An isoleucine on a short helix marked the center of the binding site on bacterial small ribosomal subunit protein uS8, with an alanine on the same helix and a phenylalanine on a nearby strand. All structures and binding effects described here came from computation, and none was measured.

Target sequence: MSMQDLMSDFVARINNSILAKNNNCEVLKNNLVINVTNKLTKLGYFESFEIRERTVNVVINLNKIKKIKRMSKPGRRVYTSYSDIPKLFGGHGFYVLSTSKGVLTNIEANASKSGGELLFSIF

Starting minibinder, 64 residues: MSAAELMRKYSIEELAAHFASLRGVSVEDLSVDAAVESMRELIPGASEEDLAEFRRRFRRRFGQ

In the starting model, binder Tyr10, Leu15 and His18 gathered around that isoleucine, target Ile107. Binder Leu42 and Ile43 covered target Ala111, while binder Ser21 and Leu22 lay against target Leu43. Each mutant was made from the parent sequence, meaning the best design at that point, and compared with it.

Lys9Asn, in binder helix 1, increased predicted affinity. The lysine had rested on target Asn110 and made a backbone hydrogen bond to target Lys87. Asparagine instead hydrogen-bonded to Asn110, a pairing of amides that apparently outweighed the hydrogen bonds lost by binder Tyr10 and His18. The substitution was kept.

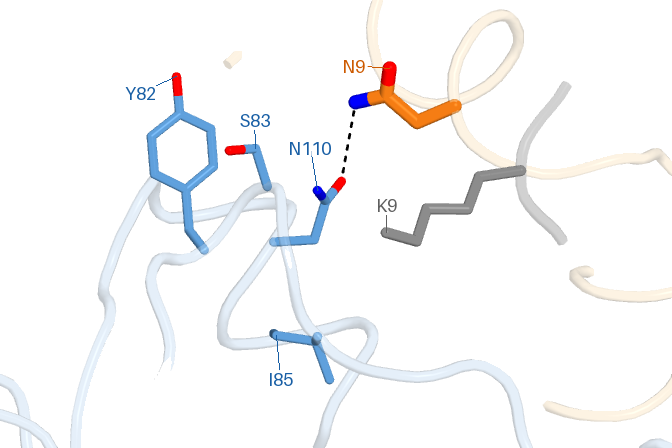
Lys9Asn near target Tyr82 and Asn110, with the old side chain gray, the new one orange and target residues blue. Only one of the repeated predictions is pictured each time, with dashes for its possible hydrogen bonds; some don't hold up in repeat predictions, and the text doesn't count them.

Leu6Glu, also in helix 1, was computed to be strongly unfavorable. Leucine had covered target Ala111, and the mutant could not be placed reliably on the target. Burying a carboxylate against a methyl group was probably costly.

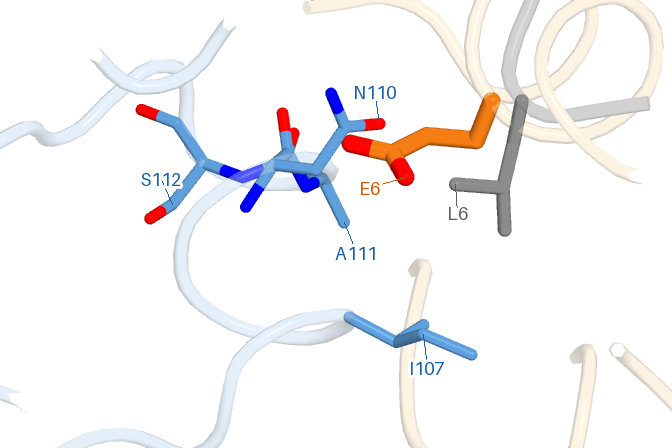
Leu6Glu overlaid on the parent pose, near target Ile107 and Ala111.

Leu15Ser, Ala17Leu and Leu22Tyr together, all in helix 2, gave a much poorer predicted binder. The original residues had respectively contacted target Ile107, grazed Gly91, and leaned on Leu43 and Phe94. No dependable complex emerged, so lost nonpolar contact could not be distinguished from crowding by the larger side chains.

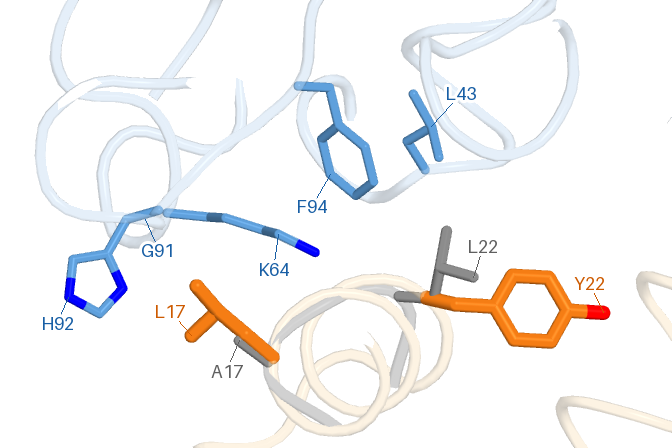
Leu22Tyr and Ala17Leu overlaid on the parent pose, near target Leu43, Gly91 and Phe94.

Ile43Tyr, in the loop after helix 3, sharply decreased predicted affinity. Isoleucine had sat against target Ala111, and the mutant's binding mode was uncertain. The phenol ring may have been too large for that space.

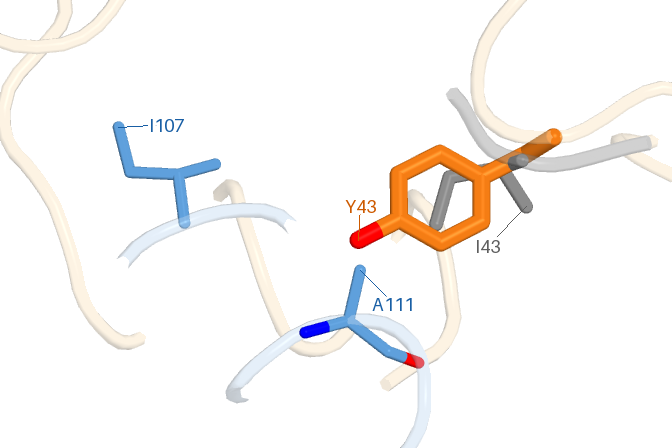
Ile43Tyr overlaid on the parent pose, beside target Ile107 and Ala111.

For Glu13Arg, in helix 2, the predicted effect was positive. Glutamate had made no lasting contact, whereas the longer arginine reached target His92 with a hydrogen bond, a plausible source of the gain. Binder Asn9 also settled against target Asn110, although binder Ser21 left target Phe94. Arg13 entered the parent sequence.

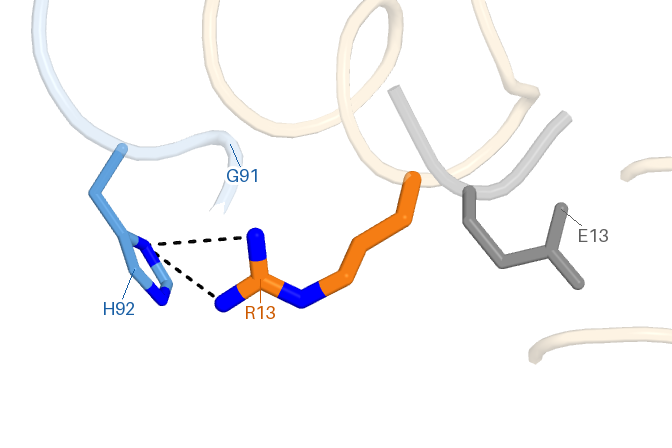
Glu13Arg with target Gly91 and His92.

Glu5Ile, in helix 1, decreased predicted affinity. Neither side chain touched the target consistently, so direct contacts offered no explanation. Elsewhere, binder Asn9 lost its packing against target Asn110, and binder Ser21 returned to target Phe94.

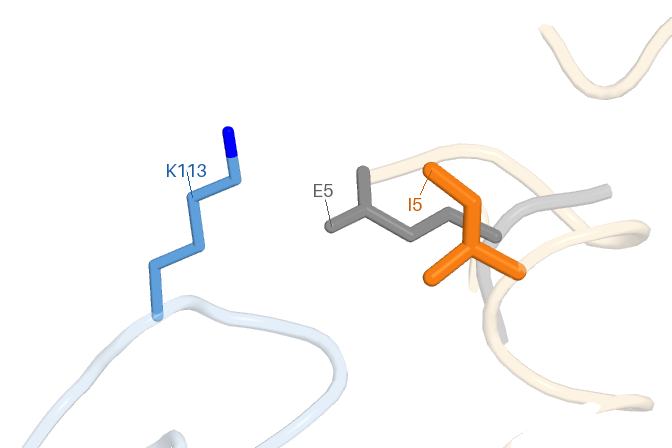
Glu5Ile near target Lys113.

Leu42Val, in helix 3, was computed to be unfavorable. Leucine had lain across target Glu108 and Ala111, but valine only brushed Ala111. One carbon smaller, it probably lacked the reach to cover this surface.

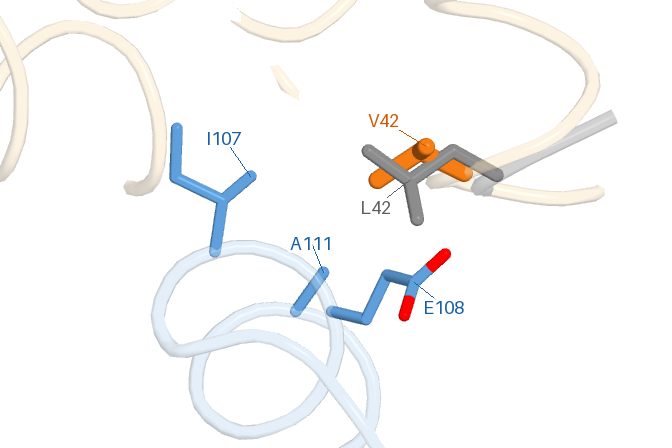
Leu42Val facing target Ile107, Glu108 and Ala111.

Ser21Leu, in helix 2, produced a better predicted binder. Serine had hydrogen-bonded to target Lys64 and the backbone of target Leu43. Leucine gave up those bonds and nestled among target Leu43, Tyr45 and Phe94, suggesting that covering this hydrophobic patch was worth more than polar bonds at its rim. Leu21 was carried forward.

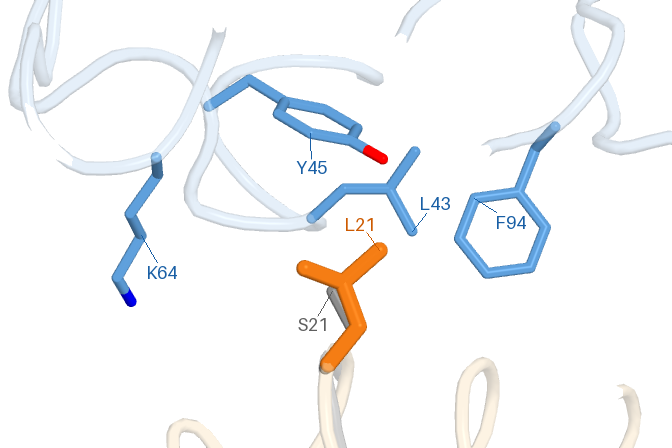
Ser21Leu with target Leu43, Tyr45, Lys64 and Phe94.

With Leu42Pro, predicted affinity decreased steeply. Leucine's contacts with target Glu108 and Ala111 gave way to a complex too uncertain to interpret. Proline has little reach and no backbone amide hydrogen, so it may have both uncovered the patch and disturbed helix 3.

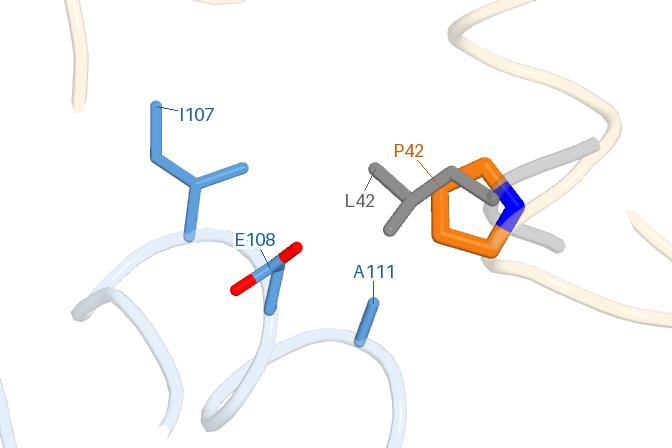
Leu42Pro beside target Ile107, Glu108 and Ala111.

The combination of Met1Ser, Leu6Gln and Tyr10Ser, in and around helix 1, had a large negative predicted effect. Methionine had spread over target Tyr82, Asn110, Ala111 and Lys113, and serine held none of them. Tyrosine had contacted target Ile107 and Asn110 and bonded to the Asn106 backbone, while its replacement merely grazed Ile107. Binder Gln6 stayed on target Ala111 and added hydrogen bonds to the backbone there and at Ile107, and binder Glu5 formed a salt bridge with target Lys113. These polar gains apparently could not repay the lost packing, though no single substitution could be blamed.

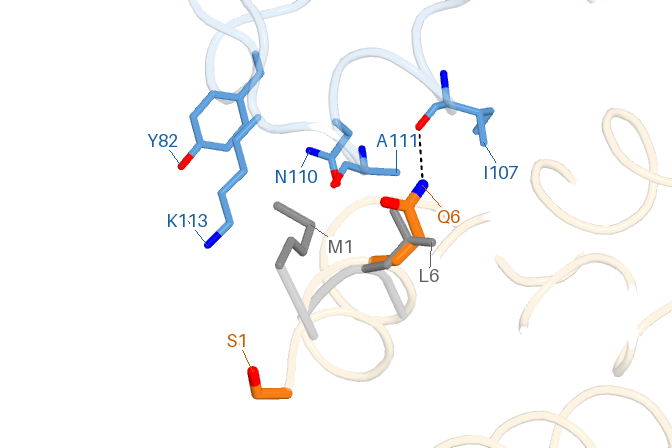
Leu6Gln and Met1Ser with target Tyr82, Ile107, Asn110, Ala111 and Lys113.

Gly24Tyr, in the loop after helix 2, was computed to be highly unfavorable. Glycine had skimmed target Lys64, whereas tyrosine bonded to the backbone of target Lys42 and touched target Gly44. The added contacts did not explain the result; the loop may have needed glycine's backbone freedom.

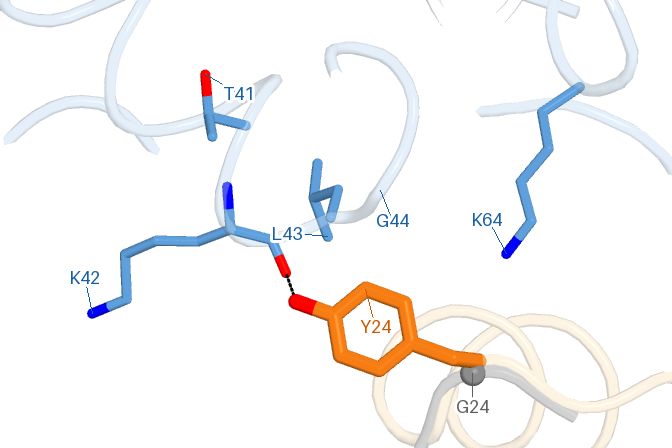
Gly24Tyr near target Lys42, Gly44 and Lys64.

Leu42Tyr made a far poorer predicted binder. Where leucine had fitted against target Glu108 and Ala111, tyrosine yielded no trustworthy arrangement. Taken with the valine mutant, this suggested a narrow range of acceptable sizes.

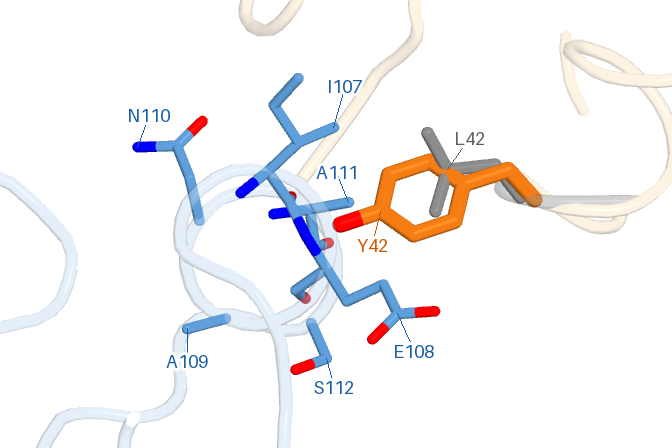
Leu42Tyr overlaid on the parent pose, near target Ile107, Glu108 and Ala111.

Met1Asp, Arg13Gln and His18Tyr jointly decreased predicted affinity. Aspartate lost methionine's broad packing, and glutamine lost arginine's by then faint contact with target His92. In helix 2, tyrosine kept histidine's place on target Phe94, Thr105, Ile107 and Glu108, but hydrogen-bonded to Glu108 instead of Thr105. Binder Asn9 also let go of target Asn110, while binder Glu5 engaged target Tyr82 and Lys113. The individual contributions remained unresolved.

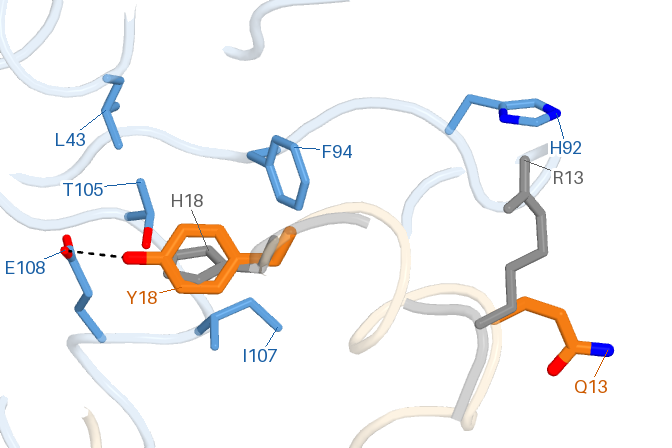
His18Tyr and Arg13Gln with target His92, Phe94, Thr105 and Glu108.

The predicted effect of Leu6Tyr was strongly negative. Leucine had rested on target Ala111, and no convincing complex formed with the ring in its place. Bulk seemed as poorly tolerated here as charge.

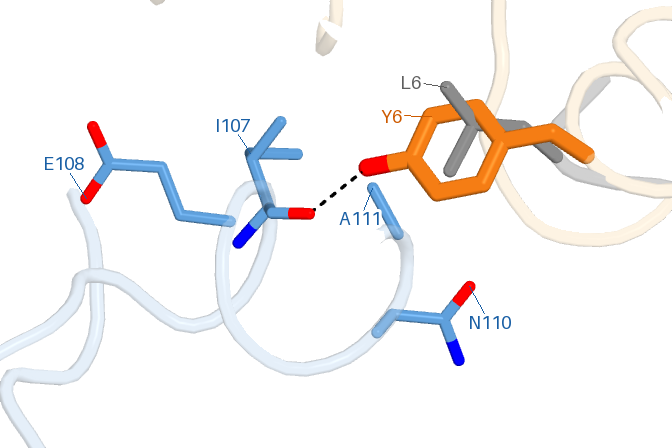
Leu6Tyr overlaid on the parent pose, near target Ile107, Asn110 and Ala111.

Met1Tyr, at the binder's amino terminus, greatly decreased predicted affinity. Tyrosine retained target Asn110, Ala111 and Lys113 but missed Tyr82, and binder Leu6 and Asn9 lost their packing on the target. Flexible methionine perhaps fitted where a rigid ring displaced its neighbors.

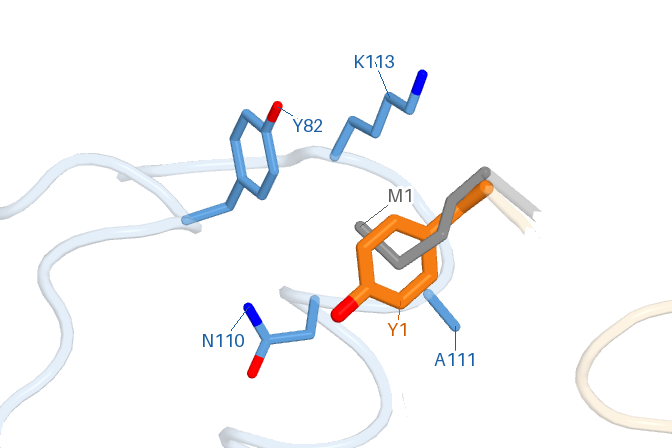
Met1Tyr with target Tyr82, Asn110, Ala111 and Lys113.

Glu49Ala, in helix 4, left predicted affinity essentially unchanged. Neither residue engaged the target, consistent with a position outside the interface. The parent sequence kept its glutamate.

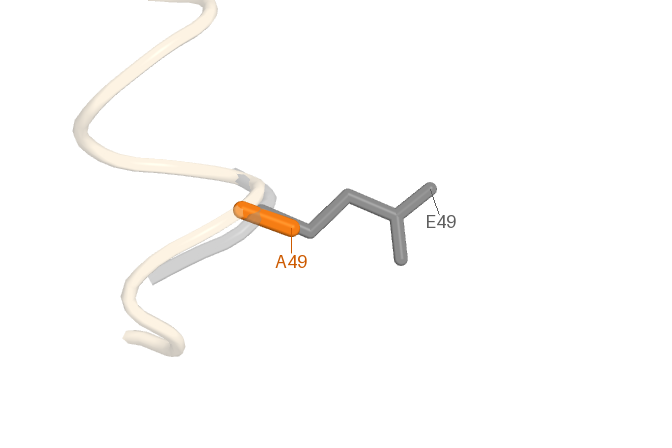
Glu49Ala, with no target residue near enough to draw.

Leu6Ala was computed to be very unfavorable. Alanine no longer reached target Ala111, binder Met1 slipped off target Tyr82, and binder Leu15 left target Ile107, although binder Leu42 gained contact there. Alongside the other variants at this position, this implied that leucine's size and nonpolar character both mattered.

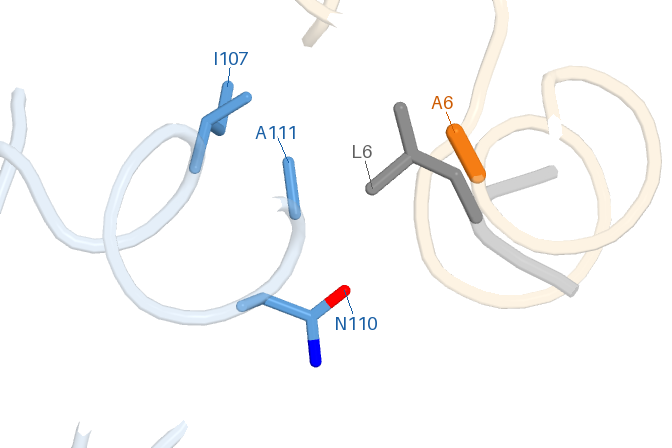
Leu6Ala near target Ile107, Asn110 and Ala111.

Glu14Ile and Leu22Val in helix 2, together with Leu42Ile in helix 3, increased predicted affinity. Binder position 14 only grazed target Gly91, Phe94 and Ile107 before and after, and valine loosened position 22's hold on target Leu43. Binder Ile42 kept target Glu108 and Ala111 and added Ile107, which binder Leu15 released. That wider coverage, or removal of a charge near hydrophobic surface, may have helped, but neither was tested alone. All three substitutions were kept.

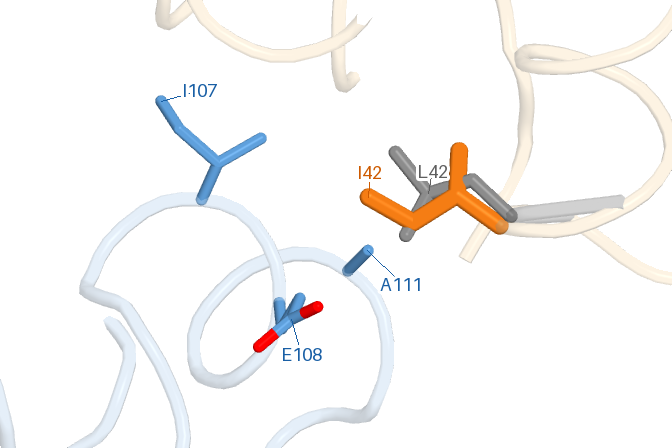
Leu42Ile facing target Ile107, Glu108 and Ala111.

This mutant was the best design overall, a far better predicted binder than the start, with a confidently modelled interface. It carried Lys9Asn, Glu13Arg, Glu14Ile, Ser21Leu, Leu22Val and Leu42Ile.

Final sequence: MSAAELMRNYSIRILAAHFALVRGVSVEDLSVDAAVESMREIIPGASEEDLAEFRRRFRRRFGQ

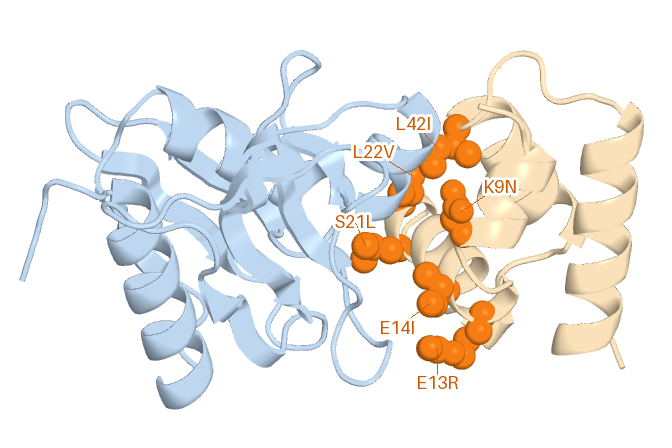
The final complex, with the target pale blue, the binder pale orange and side chains that differ from the start as orange spheres.

The predictions favored closely fitted, mostly nonpolar cover for the target helix bearing Ile107 and Ala111. On the binder, that meant flexible methionine at position 1, leucine at 6, tyrosine at 10, leucine or isoleucine at 42 and isoleucine at 43. They also favored leucine at 21 for the patch of target Leu43, Tyr45 and Phe94. Binder His18 lay between these surfaces and bonded to target Thr105, though like Tyr10 it was never changed alone. Polar side chains were favored at the edges, with binder Asn9 bonding to target Asn110 and binder Arg13 reaching the target loop at His92 or, in the final model, the Gly91 backbone. The computed outcomes argued against charged, tiny or aromatic residues at binder position 6, valine or proline at 42, tyrosine at 1, 24, 42 or 43, and isoleucine at 5.